Redesigning a nanobody against a family 2 glycosyltransferase

The target was a glycosyltransferase family 2 protein from Microcoleaceae, possibly a single domain of it. The binding site combined a β-strand, its preceding loop and neighbouring helices. All structures here were computed, and every statement about binding came from a predicted rating of the interface, not a measurement.

Target sequence: MPTISVIIPAYNAQKTIQETINSVLNQTFSDFELIVINDGSQDSTLEIVSSISDRRMRVYSYPNAGPQKSRNRGIAQATGEYVSFLDADDLWRADKLEAQLQALQGNSQAAVAYSWTDYINESGQYFGYPCCPGAGG

Starting nanobody: QVQLQESGGGLVQAGGSLRLSCAASAALSNFLAMGWYRQAPGKERAAAAAAGIDGNTYAADSVKGRFTISRDNAKNTVYLQMNSLKPEDTAVYYCAALGFGPLAKRYWGQGTQVTVSS

Predicted starting complex, target first:
């Protein structure tokens, strides 16, 4: 139903998870679901995540199994046409999803000349996450 | 443009086995993850089993120990081995693949019917 599913695998992220989630909830593009996978955190991560109220957000908790299994658990819950991952200690600019969706739609109508090479370079900056074969999480 | 083609569905008695196949139009290394979703009558589509490119697998609690996902990279094919089938496993089974990129595209097959008689 939503255009984008955002997946945050979270493990012992009490110091950063609130800011990370807020950076998603404050996106200018609003047609998304946010899926937080708690990977058996031993700190206050689950309490913090569970205290956040937003209709687009869902929280699932599992025994610890590592980042790859947590991403797969998030993919299994996702209903969106597109999937995007965000580490529990990272932040997105407010226009992150809007800009990425426009780039994928080939938006030459976005009034700025945008070469295919520029698009690939911007996408490549995320290779440290699920977007790249063989890259760590 | 990725195409996924399922096969292997059908009617089977409870306790029986089936193997579903999903042939992809591209090499399996092009996908971050591939797997199988199912939609039972009156239910929403939900994941049954999946495998990431890193070899990690996922299985829903309702199918753990009974369903096994595997791949044949040479044939660009993903399989779902379904053992000890129950009437509750009756559903349309969809192959799914997840691409790469900062917004990873999800691709679906057309679905194949599995019916488990009691």
């Amino acid at each position: 139903m939503p255009t984008i599913s955002v997946i945050i695998p979270a493990y012992n992220a009490q110091k950063t998870i609130q800011e990370t989630i807020n950076s998603v909830l404050n996106q200018t593009f609003s047609d998304f679901e946010l899926i937080v996978i708690n990977d058996g955190s031993q700190d206050s991560t689950l309490e913090i995540v569970s205290s956040i109220s937003d209709r687009r957000m869902r929280v699932y908790s599992y025994p610890n199994a590592g980042p790859q299994k947590s991403r797969n658990r998030g993919i299994a819950q996702a209903t969106g046409e597109y999937v995007s991952f965000l580490d529990a200690d990272d932040l997105w600019r407010a226009d992150k999803l809007e800009a990425q969706l426009q780039a994928l739609q080939g938006n030459s109508q976005a009034a700025v000349a945008y070469s295919w090479t520029d698009y690939i370079n911007e996408s490549g900056q995320y290779f440290g996450y699920p977007c790249c074969p063989g890259a760590g999480g | 443009q990725v195409q996924l083609q399922e096969s292997g569905g059908g009617l089977v008695q409870a306790g029986g086995s089936l193997r579903l196949s999903c042939a992809a139009s591209a090499a399996l290394s092009n996908f971050l993850a591939m797997g199988w979703y199912r939609q039972a009558p009156g239910k929403e589509r939900a994941a049954a089993a999946a495998a990431g490119i890193d070899g990690n697998t996922y299985a829903a609690d309702s199918v753990k120990g009974r369903f096994t996902i595997s791949r044949d990279n040479a044939k660009n094919t993903v399989y779902l081995q379904m053992n000890s089938l129950k009437p509750e496993d009756t559903a349309v089974y969809y192959c799914a693949a997840l691409g790469f990129g900062p917004l990873a595209k999800r691709y679906w097959g057309q679905g194949t019917q599995v019916t488990v008689s009691s």

Numbering is sequential along each chain and follows no antibody scheme. Initially, the binder's CDR3 loop ran along target E81 to S84, while CDR2 and the framework rested on the helix containing target K69 and I75. Each variant was compared with the baseline, the best design up to that point. Replacements always refer to the binder.

1. A104H+R106I changed CDR3, where A104 and R106 formed backbone hydrogen bonds with target V83 and E81, respectively, and R106 also engaged target A78. Introduced into the binder, the pair improved predicted affinity and became the baseline. The binder shifted but kept both backbone pairings. H104 now packed against target V83 and F85, and I106 against V83, so better cover of this hydrophobic patch may have helped.

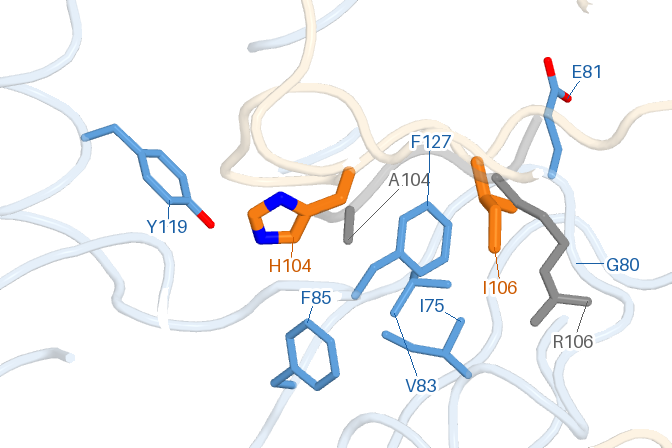
A104H+R106I near target E81, V83 and F85, with old side chains gray, new ones orange and target residues blue. The close-ups each come from a single predicted structure, whose polar contacts are dashed; some don't hold up in repeat predictions, and the text doesn't count them.

2. A96E+G101Y altered CDR3 residues that contributed little: A96 had no stable contact, and G101 grazed target Y114 and Y119. With these replacements made, the binder was predicted to bind much worse. In a shifted pose, E96 met target I75, and Y101 reached target Y119, E122 and Y126. A charge against isoleucine, or lost glycine flexibility, could have outweighed the added contacts.

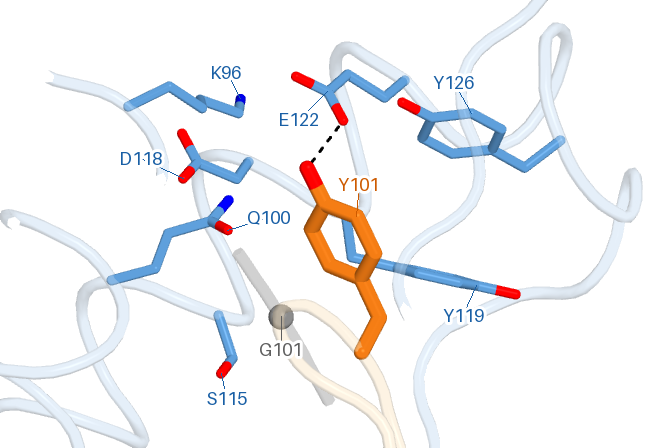
G101Y near target Y119, E122 and Y126.

3. D54Y+H104V replaced a CDR2 aspartate that brushed target C131 and the histidine lying on target V83 and F85. The binder bearing both was expected to stick far less well than the baseline. No reliable pose emerged. Valine may have been too short to reach F85, although the bulky tyrosine could also have interfered.

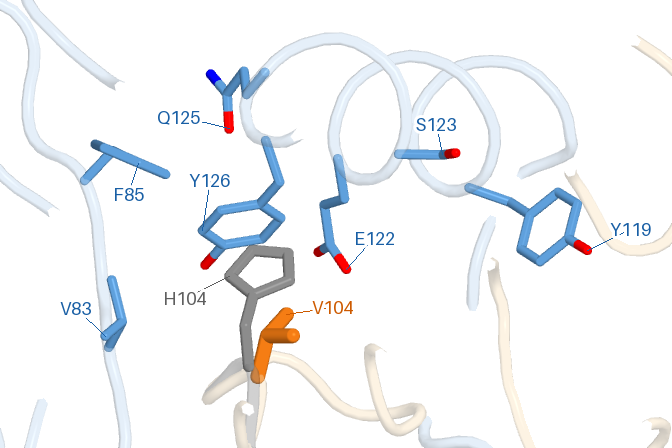
H104V near target V83 and F85.

4. A51G+L103D changed a CDR2 alanine without lasting contact and a CDR3 leucine nestled among target I4, Y82, Q100 and L101. The variant probably bound much less strongly, according to the prediction. It could not be placed with confidence. Burying a carboxylate means stripping away its water, a likely penalty in this largely hydrophobic pocket.

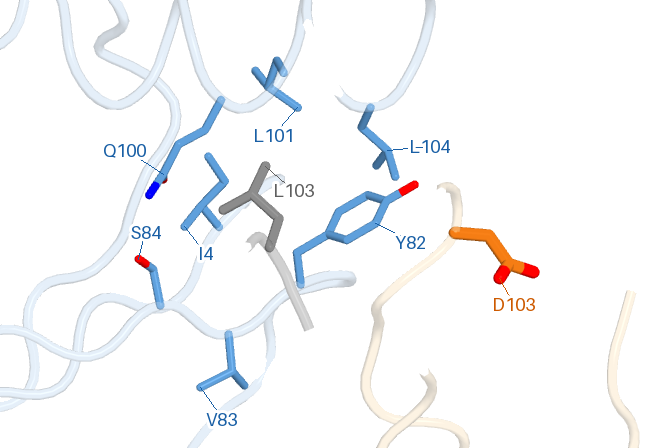
L103D, overlaid on the earlier design's pose, near target I4, Y82 and L101.

5. F100G+G101K altered adjacent CDR3 residues: F100 leaned on target Y119, and G101 skimmed Y114 and Y119. Engineered into the baseline, they greatly loosened modelled binding. The pose was uncertain, but removing a ring and moving the glycine may have reshaped the loop.

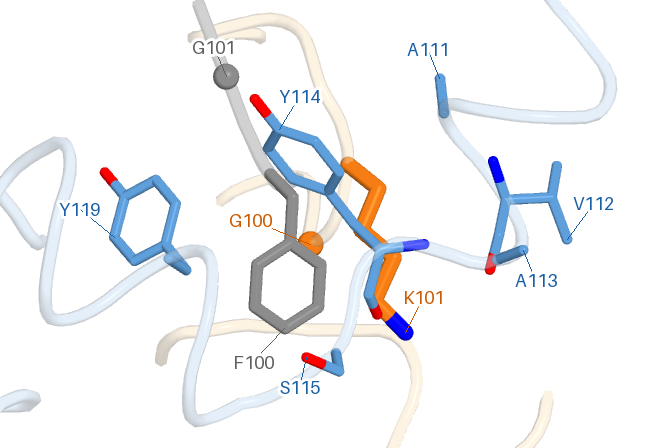
F100G+G101K, overlaid on the earlier design's pose, near target Y114 and Y119.

6. Y58D+F100M replaced a CDR2 tyrosine resting on target K69 and the phenylalanine on target Y119. Together they raised computed affinity and were carried forward. The binder moved, and D58 touched target Q68 and formed a salt bridge with K69, which binder D61 gave up. M100 met target W116, while binder L98 gained target V83 and F85. Either the new charge pairing or the added hydrophobic packing could explain the gain.

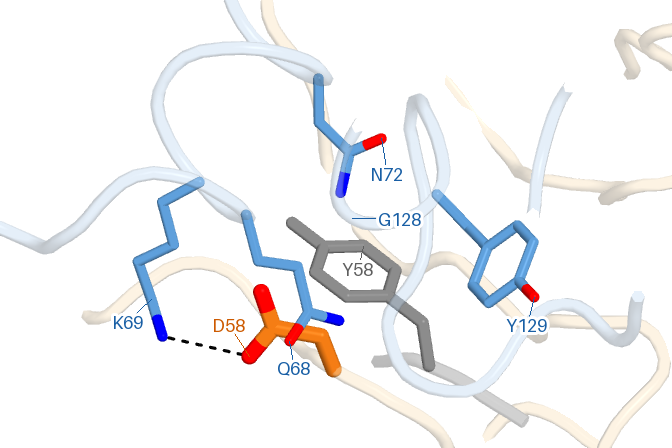
Y58D near target Q68, K69 and N72.

7. M100F+K105R changed the methionine on target W116 and a CDR3 lysine that bridged to target E81 and lay against Y82. With both made, the binder was predicted to bind about equally well, so the baseline stayed. In an adjusted pose, F100 returned to target Y119, and R105 preserved the lysine's interactions. Both replacements seemed tolerable, hinting that methionine had not driven the previous gain.

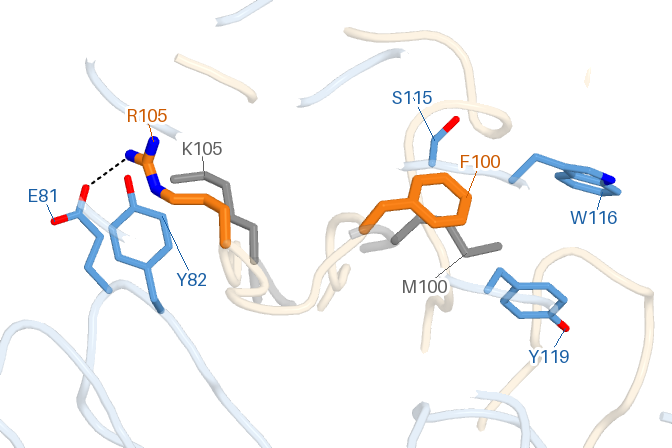
M100F+K105R near target E81, Y82, W116 and Y119.

8. D58Y+L98E replaced the aspartate paired with target K69 and a CDR3 leucine covering target I75, V83 and F85. The binder bearing them stuck far worse than the baseline in the prediction. No dependable pose was found. Tyrosine had been workable at 58 earlier, so suspicion fell mainly on putting a charge against that hydrophobic surface.

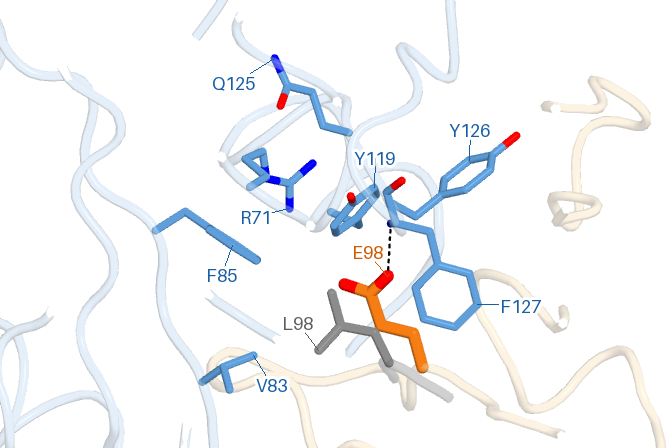
L98E near target V83 and F85.

9. L32I+L98D changed a CDR1 leucine with no persistent contact and the leucine on target I75, V83 and F85. This variant was predicted to bind much less strongly. Its placement was unresolved. Since L32I was conservative, the acid at 98 was again the likelier cause.

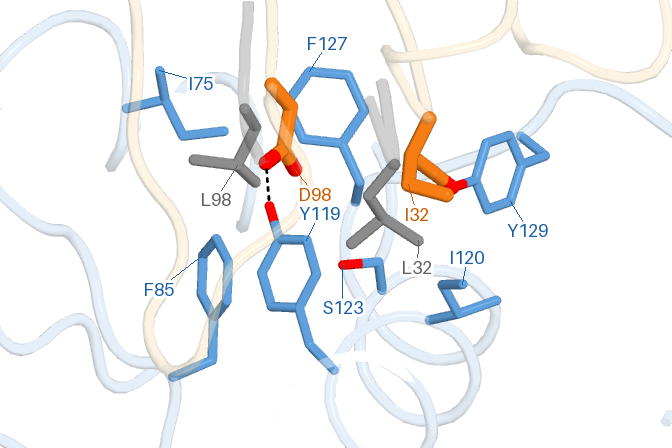
L32I+L98D near target I75, F85 and F127.

10. N30R+G52D altered CDR1 and CDR2 positions, neither in regular contact with the target. Engineered into the baseline, they tightened predicted binding and were kept. Neither new residue made a lasting contact, so the contacts did not explain the improvement.

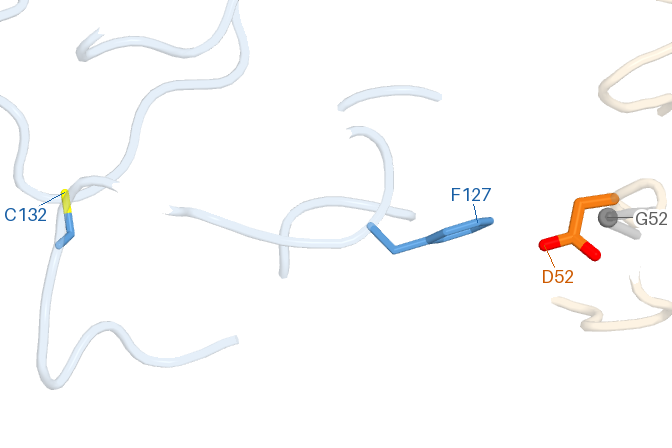
G52D with target F127 and C132.

11. H104V+K105H replaced the histidine on target V83 and F85 and the lysine bridging to target E81. Once introduced, they severely compromised computed affinity. The binder shifted; V104 kept its backbone bond and packing with V83 but lost F85, and H105 only hydrogen-bonded to E81 in place of the salt bridge. Histidine is mostly uncharged at neutral pH, so weaker charge pairing may have compounded the lost packing.

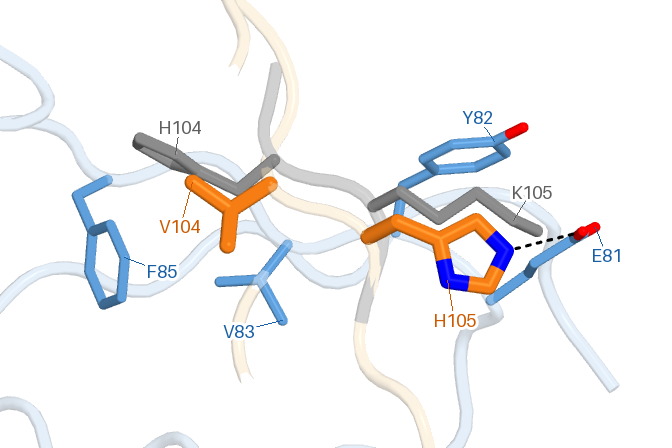
H104V+K105H near target E81, Y82, V83 and F85.

12. L98I+L103D changed the leucine on target I75, V83 and F85 and the one enclosed by target I4, Y82, Q100, L101 and L104. With these made, the binder was expected to bind far worse. There was no trustworthy pose. As in variant 4, burying aspartate was the obvious suspect, leaving isoleucine at 98 unjudged.

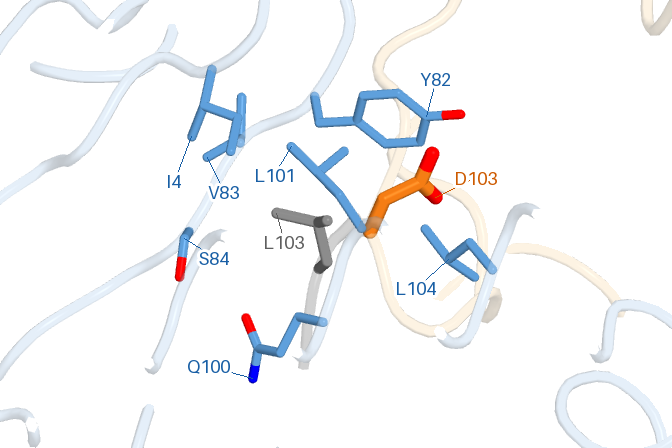
L103D, overlaid on the earlier design's pose, near target I4, Y82, L101 and L104.

13. D58N+L103F replaced target K69's salt-bridge partner and the pocket leucine beside target I4 and Y82. The binder bearing both was modelled as sticking much less well than the baseline. Its position remained uncertain. Asparagine lacked the charge for K69, and phenylalanine may have crowded the pocket.

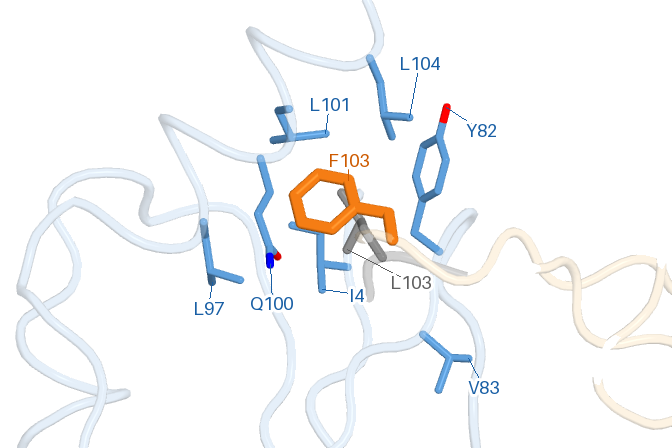
L103F, overlaid on the earlier design's pose, near target I4, Y82 and L101.

14. G101R+K105L changed the glycine grazing target Y119 and the lysine paired with target E81. Predictions indicated that the variant bound far less strongly. R101 hydrogen-bonded to Y119, and L105 lay against target E81 and Y82 without a salt bridge. As the pose moved, framework R45 lost its bonds to target A76 and Q77. The missing charge at 105 or a stiffer loop could have been responsible.

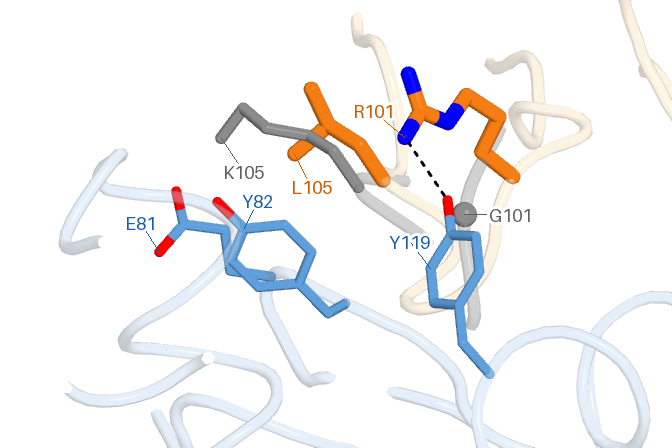
G101R+K105L near target E81, Y82 and Y119.

15. D58T+L103F altered the aspartate on target Q68 and K69 and the leucine in the I4 and Y82 pocket. Engineered into the baseline, they sharply loosened predicted binding. T58 merely brushed target N72. F103 kept the pocket contacts and added target S84 and L97, but the binder shifted and its W108 left target I75. The ring may have fitted only by displacing the binder, though the lost salt bridge could matter as much.

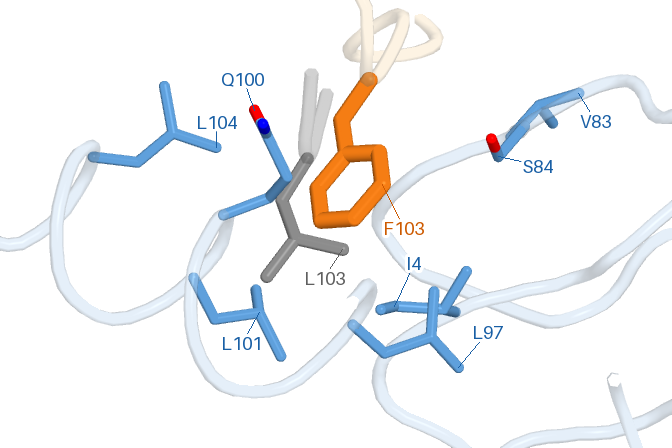
L103F near target I4, S84, L97 and L101.

16. D58N+L98R replaced the aspartate bridging to target K69 and the leucine on target I75, V83 and F85. Introduced together, they greatly reduced predicted affinity. In a changed pose, N58 sat on target A76. R98 still touched I75 and V83 and hydrogen-bonded to the backbone of target A78, G80 and E81, but lost F85, while framework Y37 lost its packing on target I75 and A76. The new bonds apparently did not repay the lost packing and salt bridge.

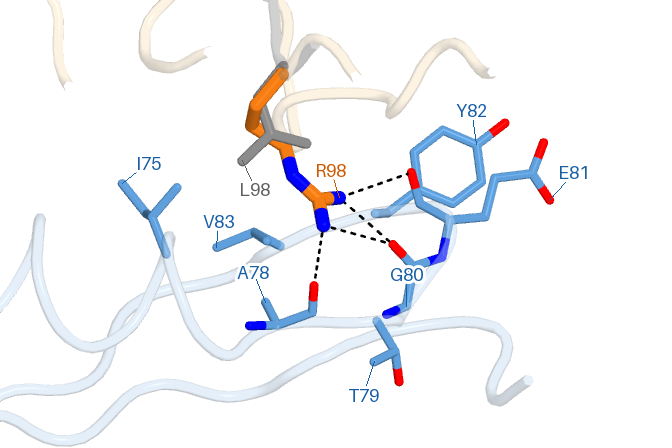
L98R, with the old binder overlaid on the new pose, near target I75, A78, G80 and E81.

The best design was variant 10, carrying N30R+G52D+Y58D+F100M+A104H+R106I. It was predicted to bind far better than the start, with a confidently modelled interface.

Final nanobody: QVQLQESGGGLVQAGGSLRLSCAASAALSRFLAMGWYRQAPGKERAAAAAADIDGNTDAADSVKGRFTISRDNAKNTVYLQMNSLKPEDTAVYYCAALGMGPLHKIYWGQGTQVTVSS

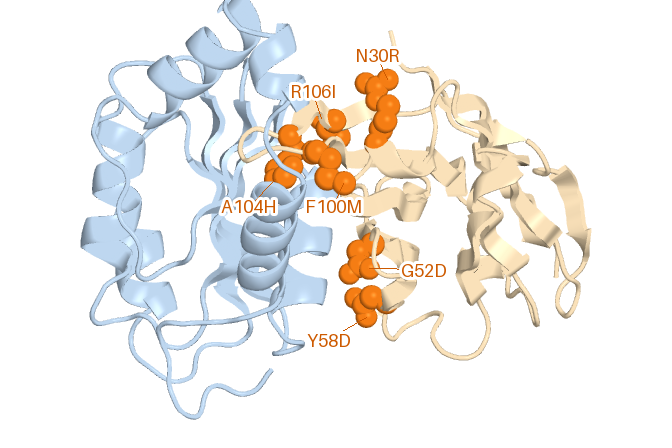
The final complex, with the target pale blue, the binder pale orange and side chains differing from the start as orange spheres.

Because replacements always came in pairs, preferences at single positions remained inferences. The predictions favored a CDR3 whose backbone paired with target V83 and E81 through binder positions 104 and 106. Around that pairing, they favored L103 in the pocket of target I4, Y82, L101 and L104, and L98, H104 and I106 over the patch formed by target I75, V83 and F85. Framework Y37 and W108 added aromatic packing on target I75, and R45 bonded to the nearby target backbone. Complementary charges flanked this core: aspartate at 58 for target K69, and lysine or arginine at 105 for target E81. The predictions argued against charges at 98, aspartate or phenylalanine at 103, valine at 104, large side chains at 101, and giving up either salt bridge.